# Designing a Four-Helix Minibinder against an Immunity Protein 30 Domain

The target is an Immunity protein 30 domain-containing protein from the cyanobacterium *Chamaesiphon*; the chain used here may be one domain of it. Immunity proteins generally protect bacteria from toxins.

Target sequence: MLDKEKIVKIINEIDSLFIEDTRYPIFWNQLTQLLSEDEQETIDFLDSCNDENIINNISSIFDNISSNLQSNKFIKCLKRLEIKFPNLLLYPMIEAAVYSMET

The binding site combines helical residues, among them Y24, W28, D63, P92, E95 and Y99, with loop residues such as I19, E20, L89 and Y91. Aromatic and greasy surfaces therefore lie close to acidic ones.

The binder is an 81-residue minibinder with four helices.

Starting sequence: MKEELKELLRLLKEFIKAGESNEDIAEVYELVLDEIRELKKINSEAEEIKYRFKAIGPKLGDKKYAEKIVKTLDEIIELLE

The two are predicted to dock like this:
Amino acid sequence: MLDKEKIVKIINEIDSLFIEDTRYPIFWNQLTQLLSEDEQETIDFLDSCNDENIINNISSIFDNISSNLQSNKFIKCLKRLEIKFPNLLLYPMIEAAVYSMET
Amino acid sequence: MKEELKELLRLLKEFIKAGESNEDIAEVYELVLDEIRELKKINSEAEEIKYRFKAIGPKLGDKKYAEKIVKTLDEIIELLE
């Protein structure tokens, strides 16, 4: 079962970090675990999200989630996010997610 | 590999400083990410380079972070020597 409150808490922690903070891998690993537990719950969470900041912060780990899920449905979800949030520069992270399925 | 990665990092830095389009900046960001993927993961420098560079991604289109991004890119280049 997806723990949305914990996801938001971790994203708030990431938002508080300076760009040089050494703790990014810790928080990213926690988010990756949570968003890799259930493919459909992750897709539903992302599709229903209207908070640009949440999507932007998760984008750093799109490749890690994709590596775990191995899911074309997840990639299609990411491409919907690119259309929904055109101001975000998501395409490099989406391409990394595509690559992670084949490697 | 290290020389190609350094050249791309310098190019990304120059694009950000010159105020190139977000599309062009994102394209160079992707090329750097591709090169970082080829770094060996058993090297602690490779993991630091990877997460430091990935932390830049969400900030690429935000001009408030341009100076900090450029500083981070310089630090990554120093890690590559």

In the starting model, binder helix 2 met the target through N22 on L89, A26 and Y29 on P92, E30 on P92 and E95, and R37 on Y99. Helix 3 placed Y51 against T22, P25 and W28, A55 against Y24 and W28, and P58 against N56. Its K54 touched W28, hydrogen-bonded to the backbone of S60 and formed a salt bridge with D63. On helix 4, K68 touched I19.

All structures and outcomes here are computed, not measured: each effect is a model's estimate of the interface, and no experiment has confirmed it.

## 1. R37E/G57L/K68E

The first candidate reversed the charge of two helix 2 and helix 4 residues, R37E and K68E, and added a greasy side chain on helix 3, G57L. It was predicted to bind about as well as the parent sequence, which was kept. R37 had rested on the target's Y99, whereas E37 sat near the acidic D63. L57 gained contact with S59 and M93, and E68 hydrogen-bonded to the backbone of I19. Gains and an unfavorable charge pairing may have offset one another, but the three mutations cannot be separated.

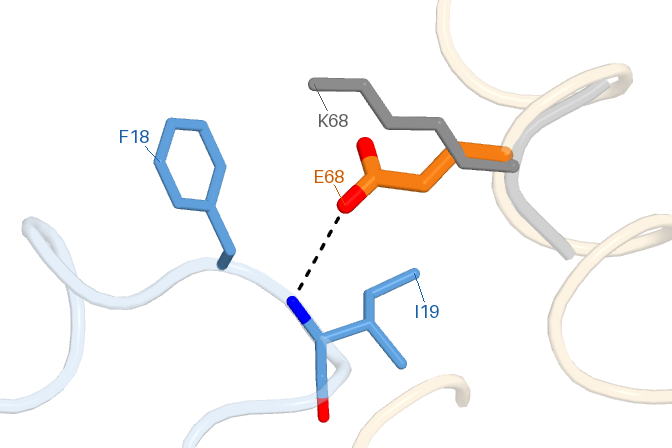
Close-up of K68E near target residues F18 and I19, with the old side chain in gray, the new one in orange and the target's residues in blue. Each close-up shows one of several predicted models, with close polar atoms joined by dashes; the description keeps to bonds found in a majority of the models.

## 2. P58W

P58, near the end of helix 3, touched the target's N56 and made a backbone hydrogen bond to it. The mutation P58W produced a far poorer predicted binder, so the parent sequence stayed. W58 kept both interactions and added contact with N57, yet A55 lost its contact with W28. The likeliest reason is size: a bulky indole may have been hard to accommodate here.

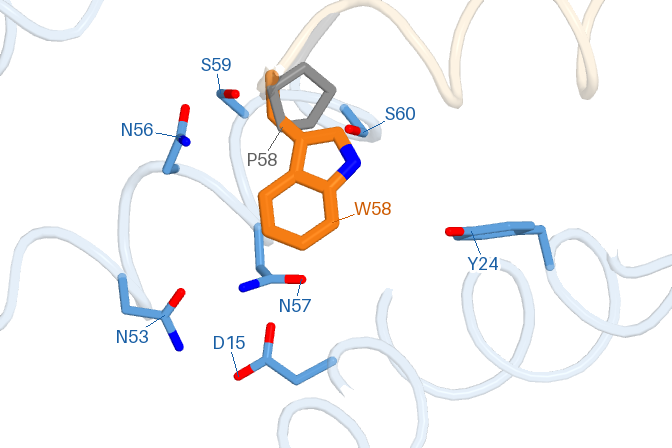
Close-up of P58W with target residues D15, Y24, N53, N56, N57, S59 and S60.

## 3. A26P/K54R/I69V

This candidate joined A26P on helix 2, K54R on helix 3 and I69V on helix 4. It was a far poorer predicted binder and was dropped. In the parent sequence, A26 lay on P92, K54 engaged W28, S60 and D63, and I69 only grazed I19. The model no longer placed the binder with confidence, so the new contacts cannot be read. Proline lacks the backbone hydrogen that helices normally use, which makes A26P one suspect, but the blame cannot be assigned.

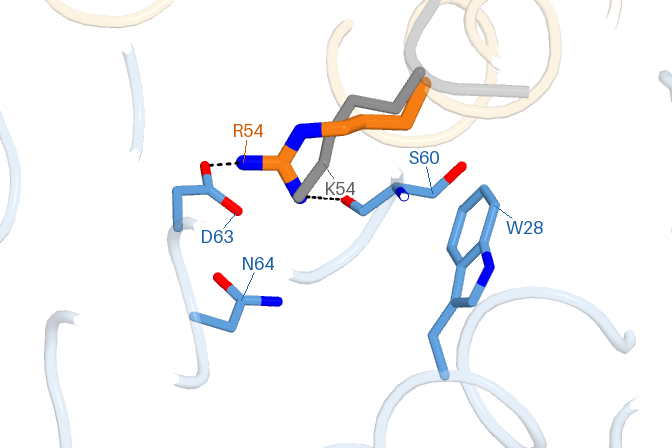
Close-up of K54R with target residues W28, S60, D63 and N64.

## 4. A26W

Here the small A26 of helix 2, which touched P92, was replaced by the largest natural side chain, A26W. The result was a far poorer predicted binder, and the parent sequence was retained. W26 moved its contact to L89, while N22 lost L89 and Y51 lost T22. A new salt bridge between K50 and D63 did not make up for this. The added bulk probably disturbed neighboring contacts.

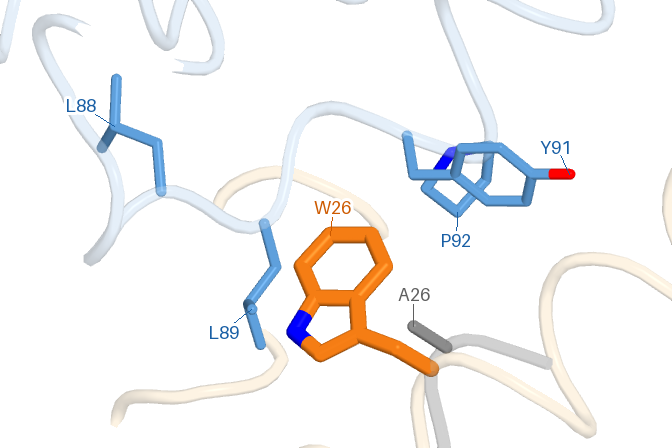
Close-up of A26W with target residues L88, L89, Y91 and P92.

## 5. G61A

G61 lies in the loop between helices 3 and 4, where it made only marginal contact with the target's L89. With the mutation G61A, the candidate was predicted to bind no better and no worse, and the parent sequence remained. A61 did settle against L89, but a single methyl group probably added too little surface to matter.

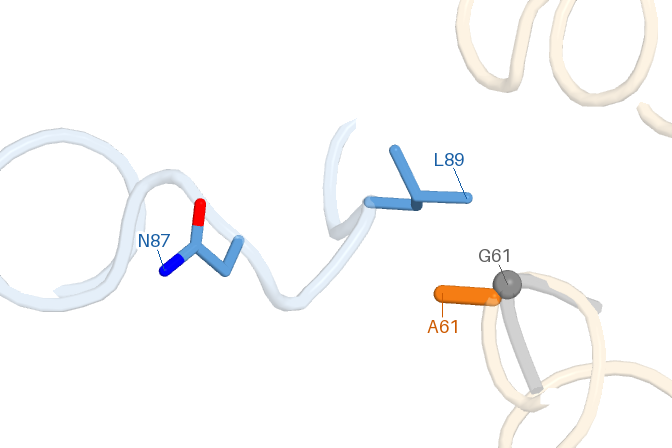
Close-up of G61A with target residues N87 and L89.

## 6. K54E

This mutation reversed the charge at one helix 3 position, K54E. It gave a far poorer predicted binder, and the parent sequence stood. K54 had paired with D63, hydrogen-bonded to the backbone of S60 and touched W28. With E54 the model found no trustworthy placement, so no replacement contacts can be described. Charge offers a simple explanation: glutamate would be expected to repel D63, where lysine attracted it.

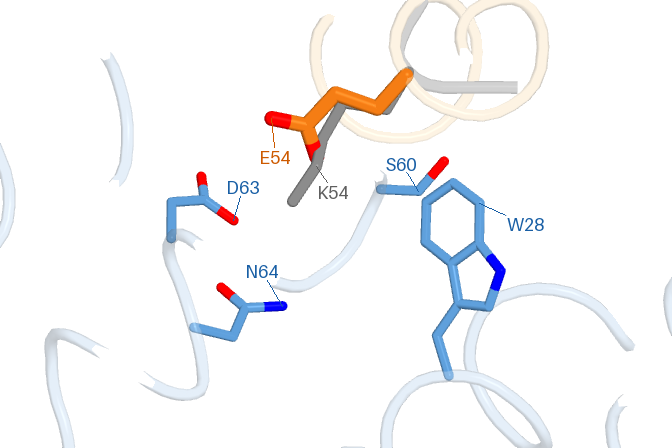
Close-up of K54E with target residues W28, S60, D63 and N64.

## 7. E30R

On helix 2, E30 touched P92 and E95, leaving two negative charges close together. The mutation E30R made a better predicted binder, and this candidate became the new parent sequence. R30 kept both contacts and added Y91. Elsewhere, K68 gained a salt bridge with E20. Replacing a negative charge with a positive one beside E95 probably removed a repulsion, and the longer side chain also reached more of the target.

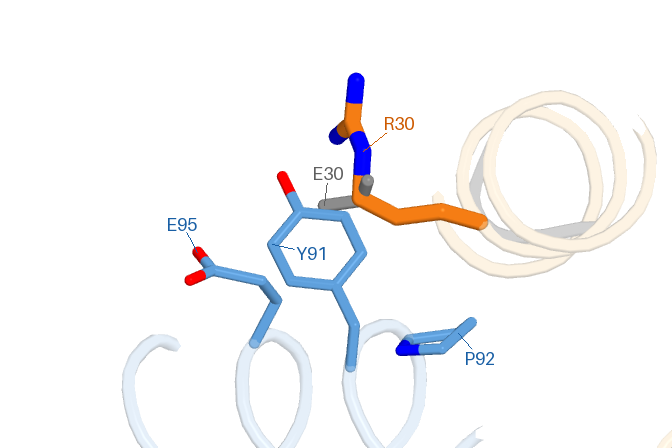
Close-up of E30R with target residues Y91, P92 and E95.

## 8. K17E/D34K/G61Y

Building on R30, this candidate combined K17E on helix 1, D34K on helix 2 and G61Y in the loop. It was again a better predicted binder, and all three mutations were carried forward. Positions 17 and 34 had no steady target contact before or after. Y61 settled against L89, where glycine had made only marginal contact. A26 gained Y91, and E27 gained hydrogen bonds to Y91 through both its backbone and its side chain, although N22 lost L89 and K68 lost I19. The larger aromatic surface of Y61 may have helped, but the trio was never separated.

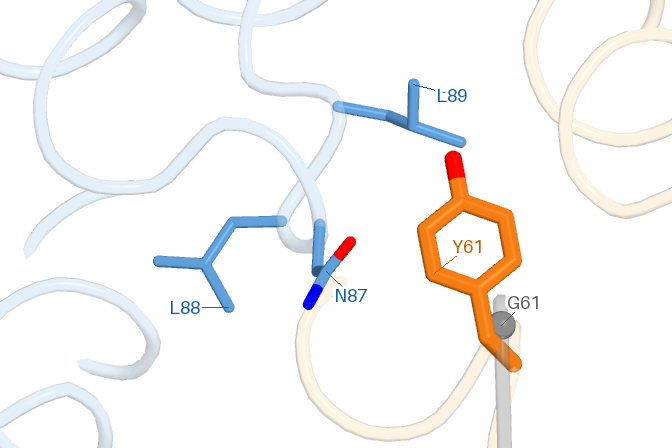
Close-up of G61Y with target residues N87, L88 and L89.

## 9. N43D/T72Q/E75K

The next candidate changed N43D in the loop between helices 2 and 3, and T72Q and E75K on helix 4. Once more this was a better predicted binder, and it became the parent sequence. T72 had rested on I19; Q72 kept that contact and added a side-chain hydrogen bond to the backbone of I19. D43 and K75, like the residues they replaced, had no steady target contact. Glutamine's longer, polar side chain offers a plausible reason, though the other two mutations may have contributed.

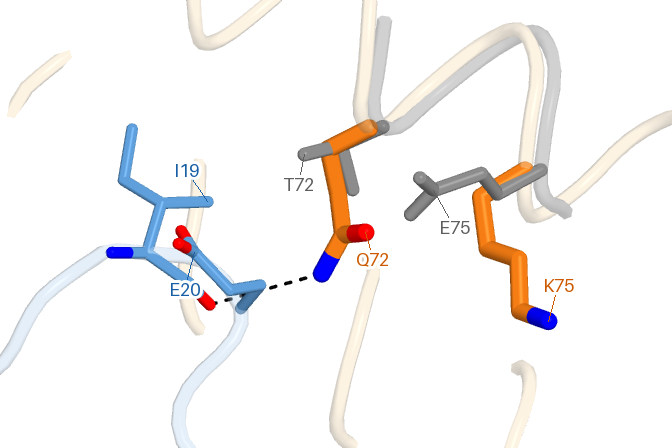
Close-up of T72Q and E75K with target residues I19 and E20.

## 10. R52L/K54E/K68G

Two helix 3 mutations, R52L and K54E, were joined by K68G on helix 4. The candidate was a far poorer predicted binder, so the parent sequence did not change. This time the binder could be placed. E54 still touched W28 and kept its backbone hydrogen bond to S60, but its side chain lost the bond to S60 and the salt bridge with D63, leaving two like charges together. L52 lost marginal contacts with E20 and T22, and G68 kept only a slight one with I19. The repulsion at D63 is a likely contributor, consistent with K54E alone.

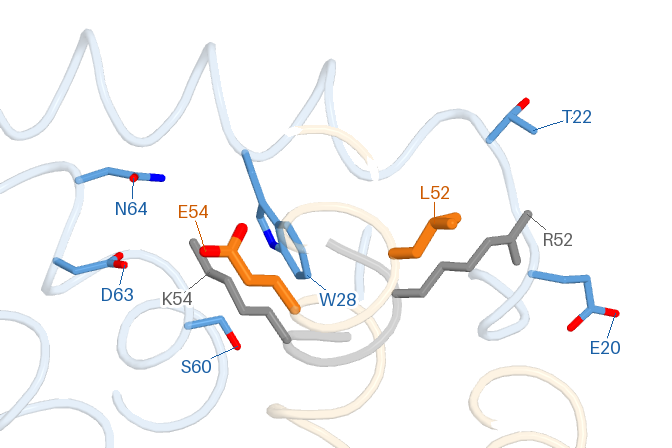
Close-up of K54E and R52L with target residues E20, T22, W28, S60, D63 and N64.

## 11. R37M/A55S/P58L

This candidate carried R37M on helix 2 with A55S and P58L on helix 3. Its predicted binding was about the same as that of the parent sequence, which was kept. In that parent, R37 formed a salt bridge with E95 and touched Y99; M37 gave up the charge pair but touched A96 and Y99. S55 lost W28, kept Y24 and hydrogen-bonded to the backbone of I19. L58 exchanged contact with N56 for Y24 and N57, while retaining the backbone hydrogen bond to N56. Greasy contacts may have compensated for the lost charge pair.

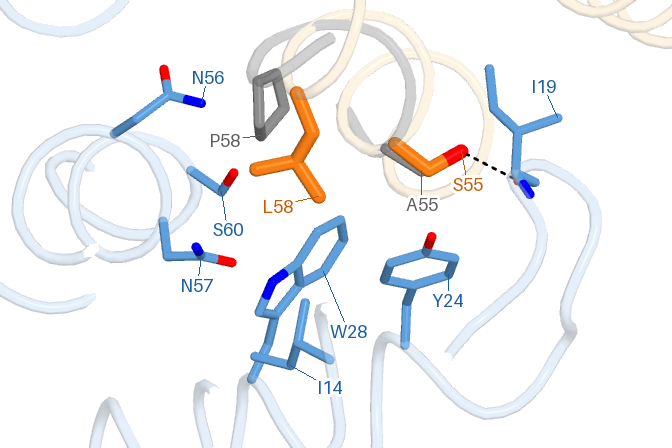
Close-up of P58L and A55S with target residues I14, I19, Y24, W28, N56, N57 and S60.

## 12. E4L/E27I/R30E

E4L on helix 1 was combined with two helix 2 mutations, E27I and R30E, the latter restoring the original glutamate. A far poorer predicted binder resulted, and the parent sequence was kept. Position 4 had no steady target contact in either form. I27 kept the backbone hydrogen bond to Y91 but lost the one from its side chain. E30 lost the salt bridge and contact with E95, keeping Y91 and P92. The loss of a positive charge beside E95 probably contributed, in line with E30R.

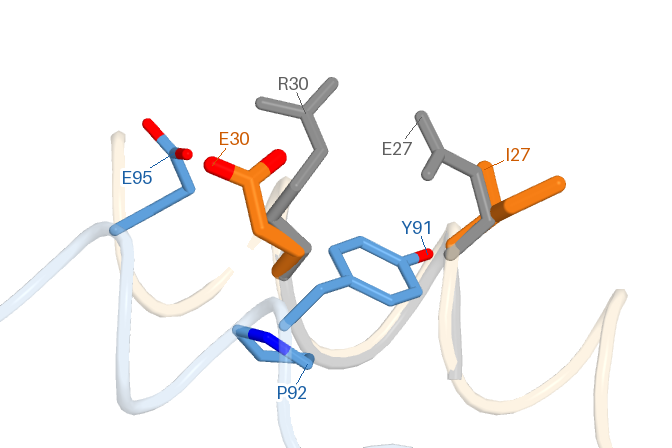
Close-up of R30E and E27I with target residues Y91, P92 and E95.

## 13. I69V

The helix 4 mutation I69V shortened a greasy side chain that only grazed the target's I19. Predicted binding was essentially unchanged, and the parent sequence stayed. V69 made the same marginal contact, and Q72 gained contact with E20. So small a change at the edge of the interface would be expected to matter little.

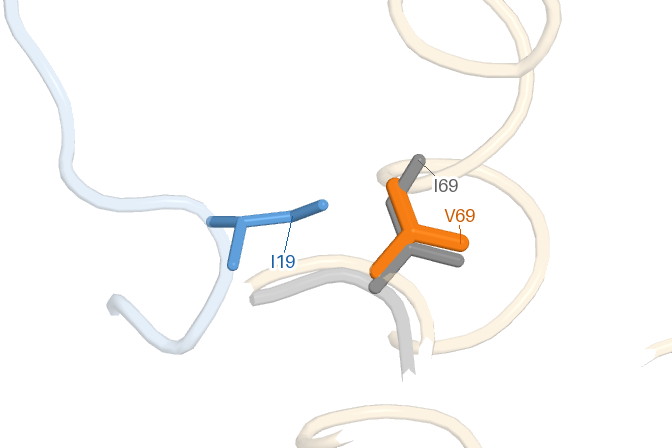
Close-up of I69V with target residue I19.

## 14. A26V/K54L/I56Y

A26V on helix 2 was tried with K54L and I56Y on helix 3. The candidate proved a far poorer predicted binder and was not adopted. V26 kept L89 and Y91 and added P92. L54 still touched W28 and S60 but lost its hydrogen bonds to S60 and its salt bridge with D63. Y56, like I56, made only marginal contact with I19. An uncharged leucine cannot pair with D63, which may explain part of the loss.

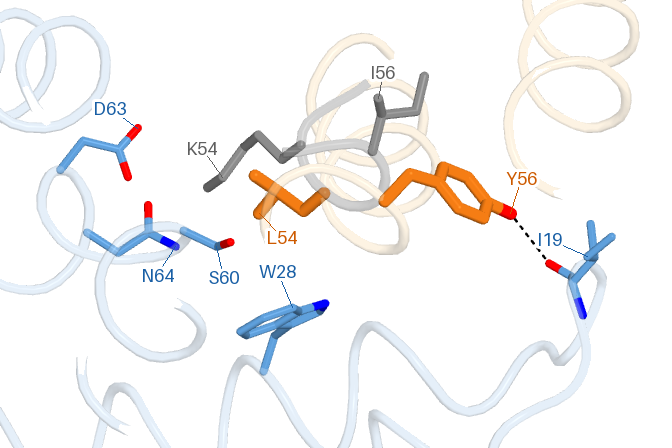
Close-up of K54L and I56Y with target residues I19, W28, S60, D63 and N64.

## 15. E27D/L33F/R52Q

Helix 2 received E27D and L33F, and helix 3 received R52Q. Together they made a poorer predicted binder, leaving the parent sequence in place. D27 kept its backbone hydrogen bond to Y91 but lost the side-chain one, perhaps because aspartate is shorter. F33 gained firmer contact with A96, while Q52 lost marginal contacts with E20 and T22. Y51 also lost T22, and A55 lost W28.

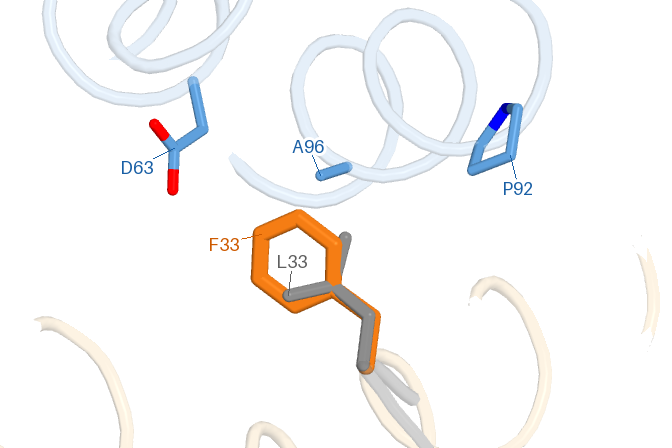
Close-up of L33F with target residues D63, P92 and A96.

## 16. E27D/Y51F/R52Q

E27D and R52Q returned, now with Y51F on helix 3. This too was a poorer predicted binder, and the parent sequence remained. F51 kept P25 and W28 but lost T22. D27 again lacked the side-chain hydrogen bond to Y91, and Q52 again had no steady contact. Phenylalanine keeps the aromatic ring but not tyrosine's polar hydroxyl, a possible cause that the accompanying mutations leave unproven.

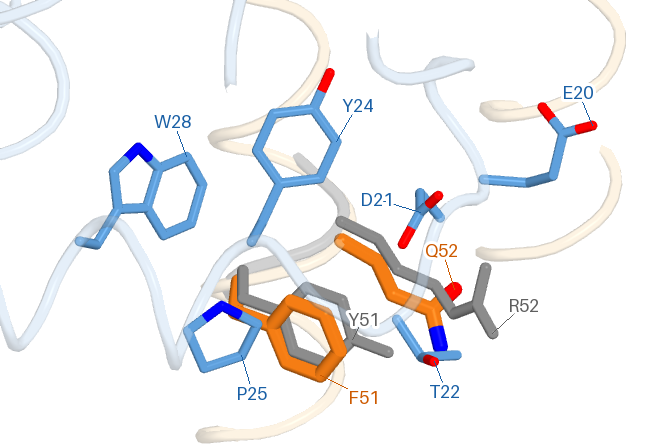
Close-up of Y51F and R52Q with target residues E20, D21, T22, Y24, P25 and W28.

## 17. E14S

E14 sits on helix 1, without steady contact with the target. After the mutation E14S, the candidate was predicted to bind about equally well, and the parent sequence was unchanged. S14 also made no steady contact, which fits the neutral result.

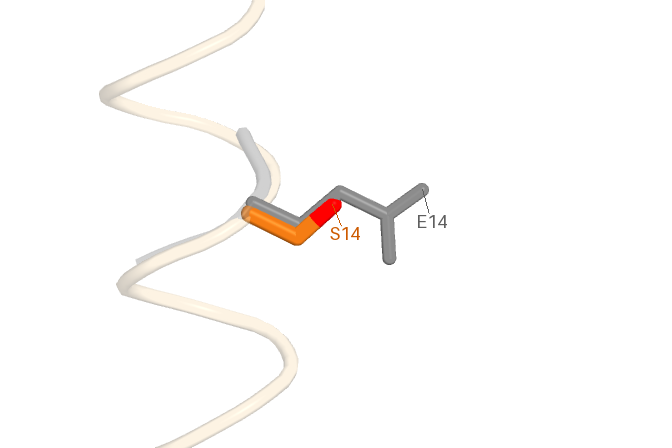
Close-up of E14S, with no target residue close enough to be drawn.

## 18. E23R/Y51K/K59I

This candidate united E23R on helix 2 with Y51K and K59I on helix 3. It was a poorer predicted binder, and the parent sequence was kept. Y51 had touched T22, P25 and W28; K51 had no steady contact. R23 retained marginal contacts with L89 and Y91, and I59 still rested on I19. The loss of an aromatic side chain from a partly aromatic surface is a plausible cause, though not an isolated one.

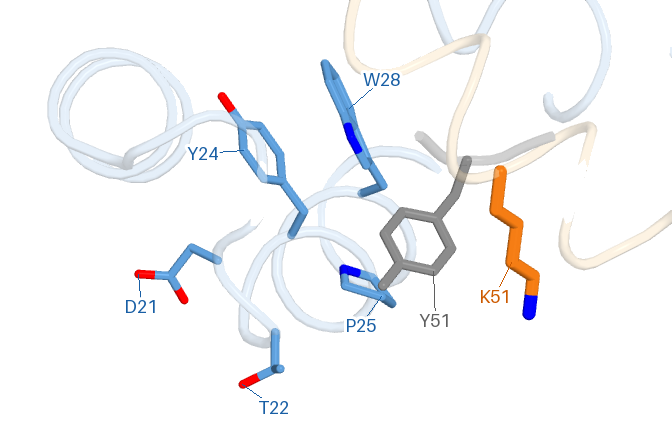
Close-up of Y51K with target residues D21, T22, Y24, P25 and W28.

## 19. E23K/A26P/L33M

Three helix 2 mutations were combined: E23K, A26P and L33M. The candidate was a poorer predicted binder, and the parent sequence was retained. K23 lost marginal contacts with L89 and Y91, P26 kept L89 but lost Y91, and M33 gained M93. E27 also lost its side-chain hydrogen bond to Y91. Proline's poor fit within helices may have played a part, but the mutations were not tested apart.

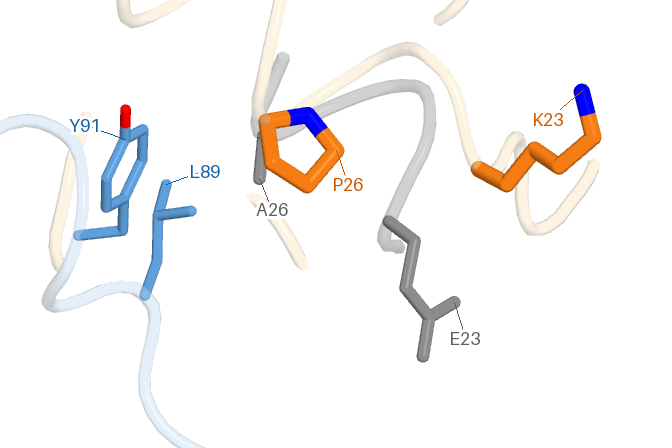
Close-up of A26P and E23K with target residues L89 and Y91.

## The final design

The best design was the parent sequence established by N43D/T72Q/E75K, which also carried E30R and K17E/D34K/G61Y. It was a far better predicted binder than the starting sequence, and the model placed it confidently.

Final sequence: MKEELKELLRLLKEFIEAGESNEDIAEVYRLVLKEIRELKKIDSEAEEIKYRFKAIGPKLYDKKYAEKIVKQLDKIIELLE

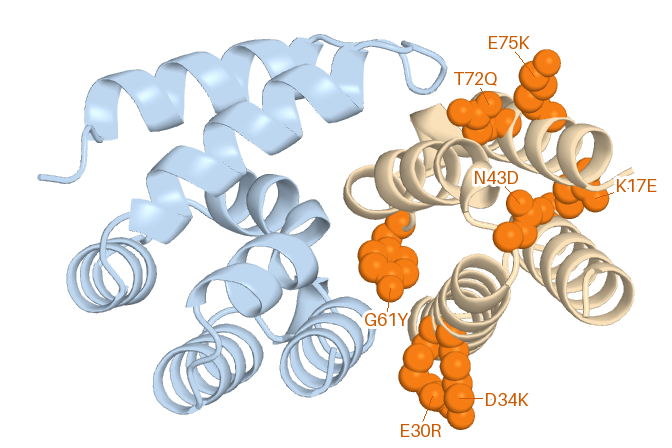
The whole final complex, with the target in pale blue, the binder in pale orange and the side chains that differ from the start as orange spheres.

## What this target wants from a binder

The predictions favor a positive charge at two binder positions. Lysine at 54 meets D63, S60 and W28; glutamate there was far poorer on its own, and leucine and arginine appeared only in far poorer combinations, so arginine itself remains unjudged. Arginine at 30 suits E95, P92 and Y91, as the single mutation E30R showed. Position 37 looks more forgiving, since glutamate and methionine each appeared in neutral combinations.

Small or aromatic side chains are favored elsewhere. Alanine at 26 fits near L89 and Y91: tryptophan alone was far poorer, and no combination with valine or proline helped. Tyrosine at 51 covers T22, P25 and W28, and both combinations that replaced it were poorer. At 61, alanine changed nothing, while tyrosine came with an improvement shared by two other mutations. Position 58 tolerated leucine in a neutral combination, but not tryptophan.

Polar side chains that can reach the target's backbone or Y91 also look useful. Glutamine at 72 bonds to the backbone of I19, and glutamate at 27 bonds to Y91, though neither was tested alone.

The predictions advise against negative charge beside D63 or E95, and against tryptophan at 26 or 58. Proline at 26 is also a doubtful choice. Positions 14 and 69 appear to offer little, as their single mutations had no clear effect.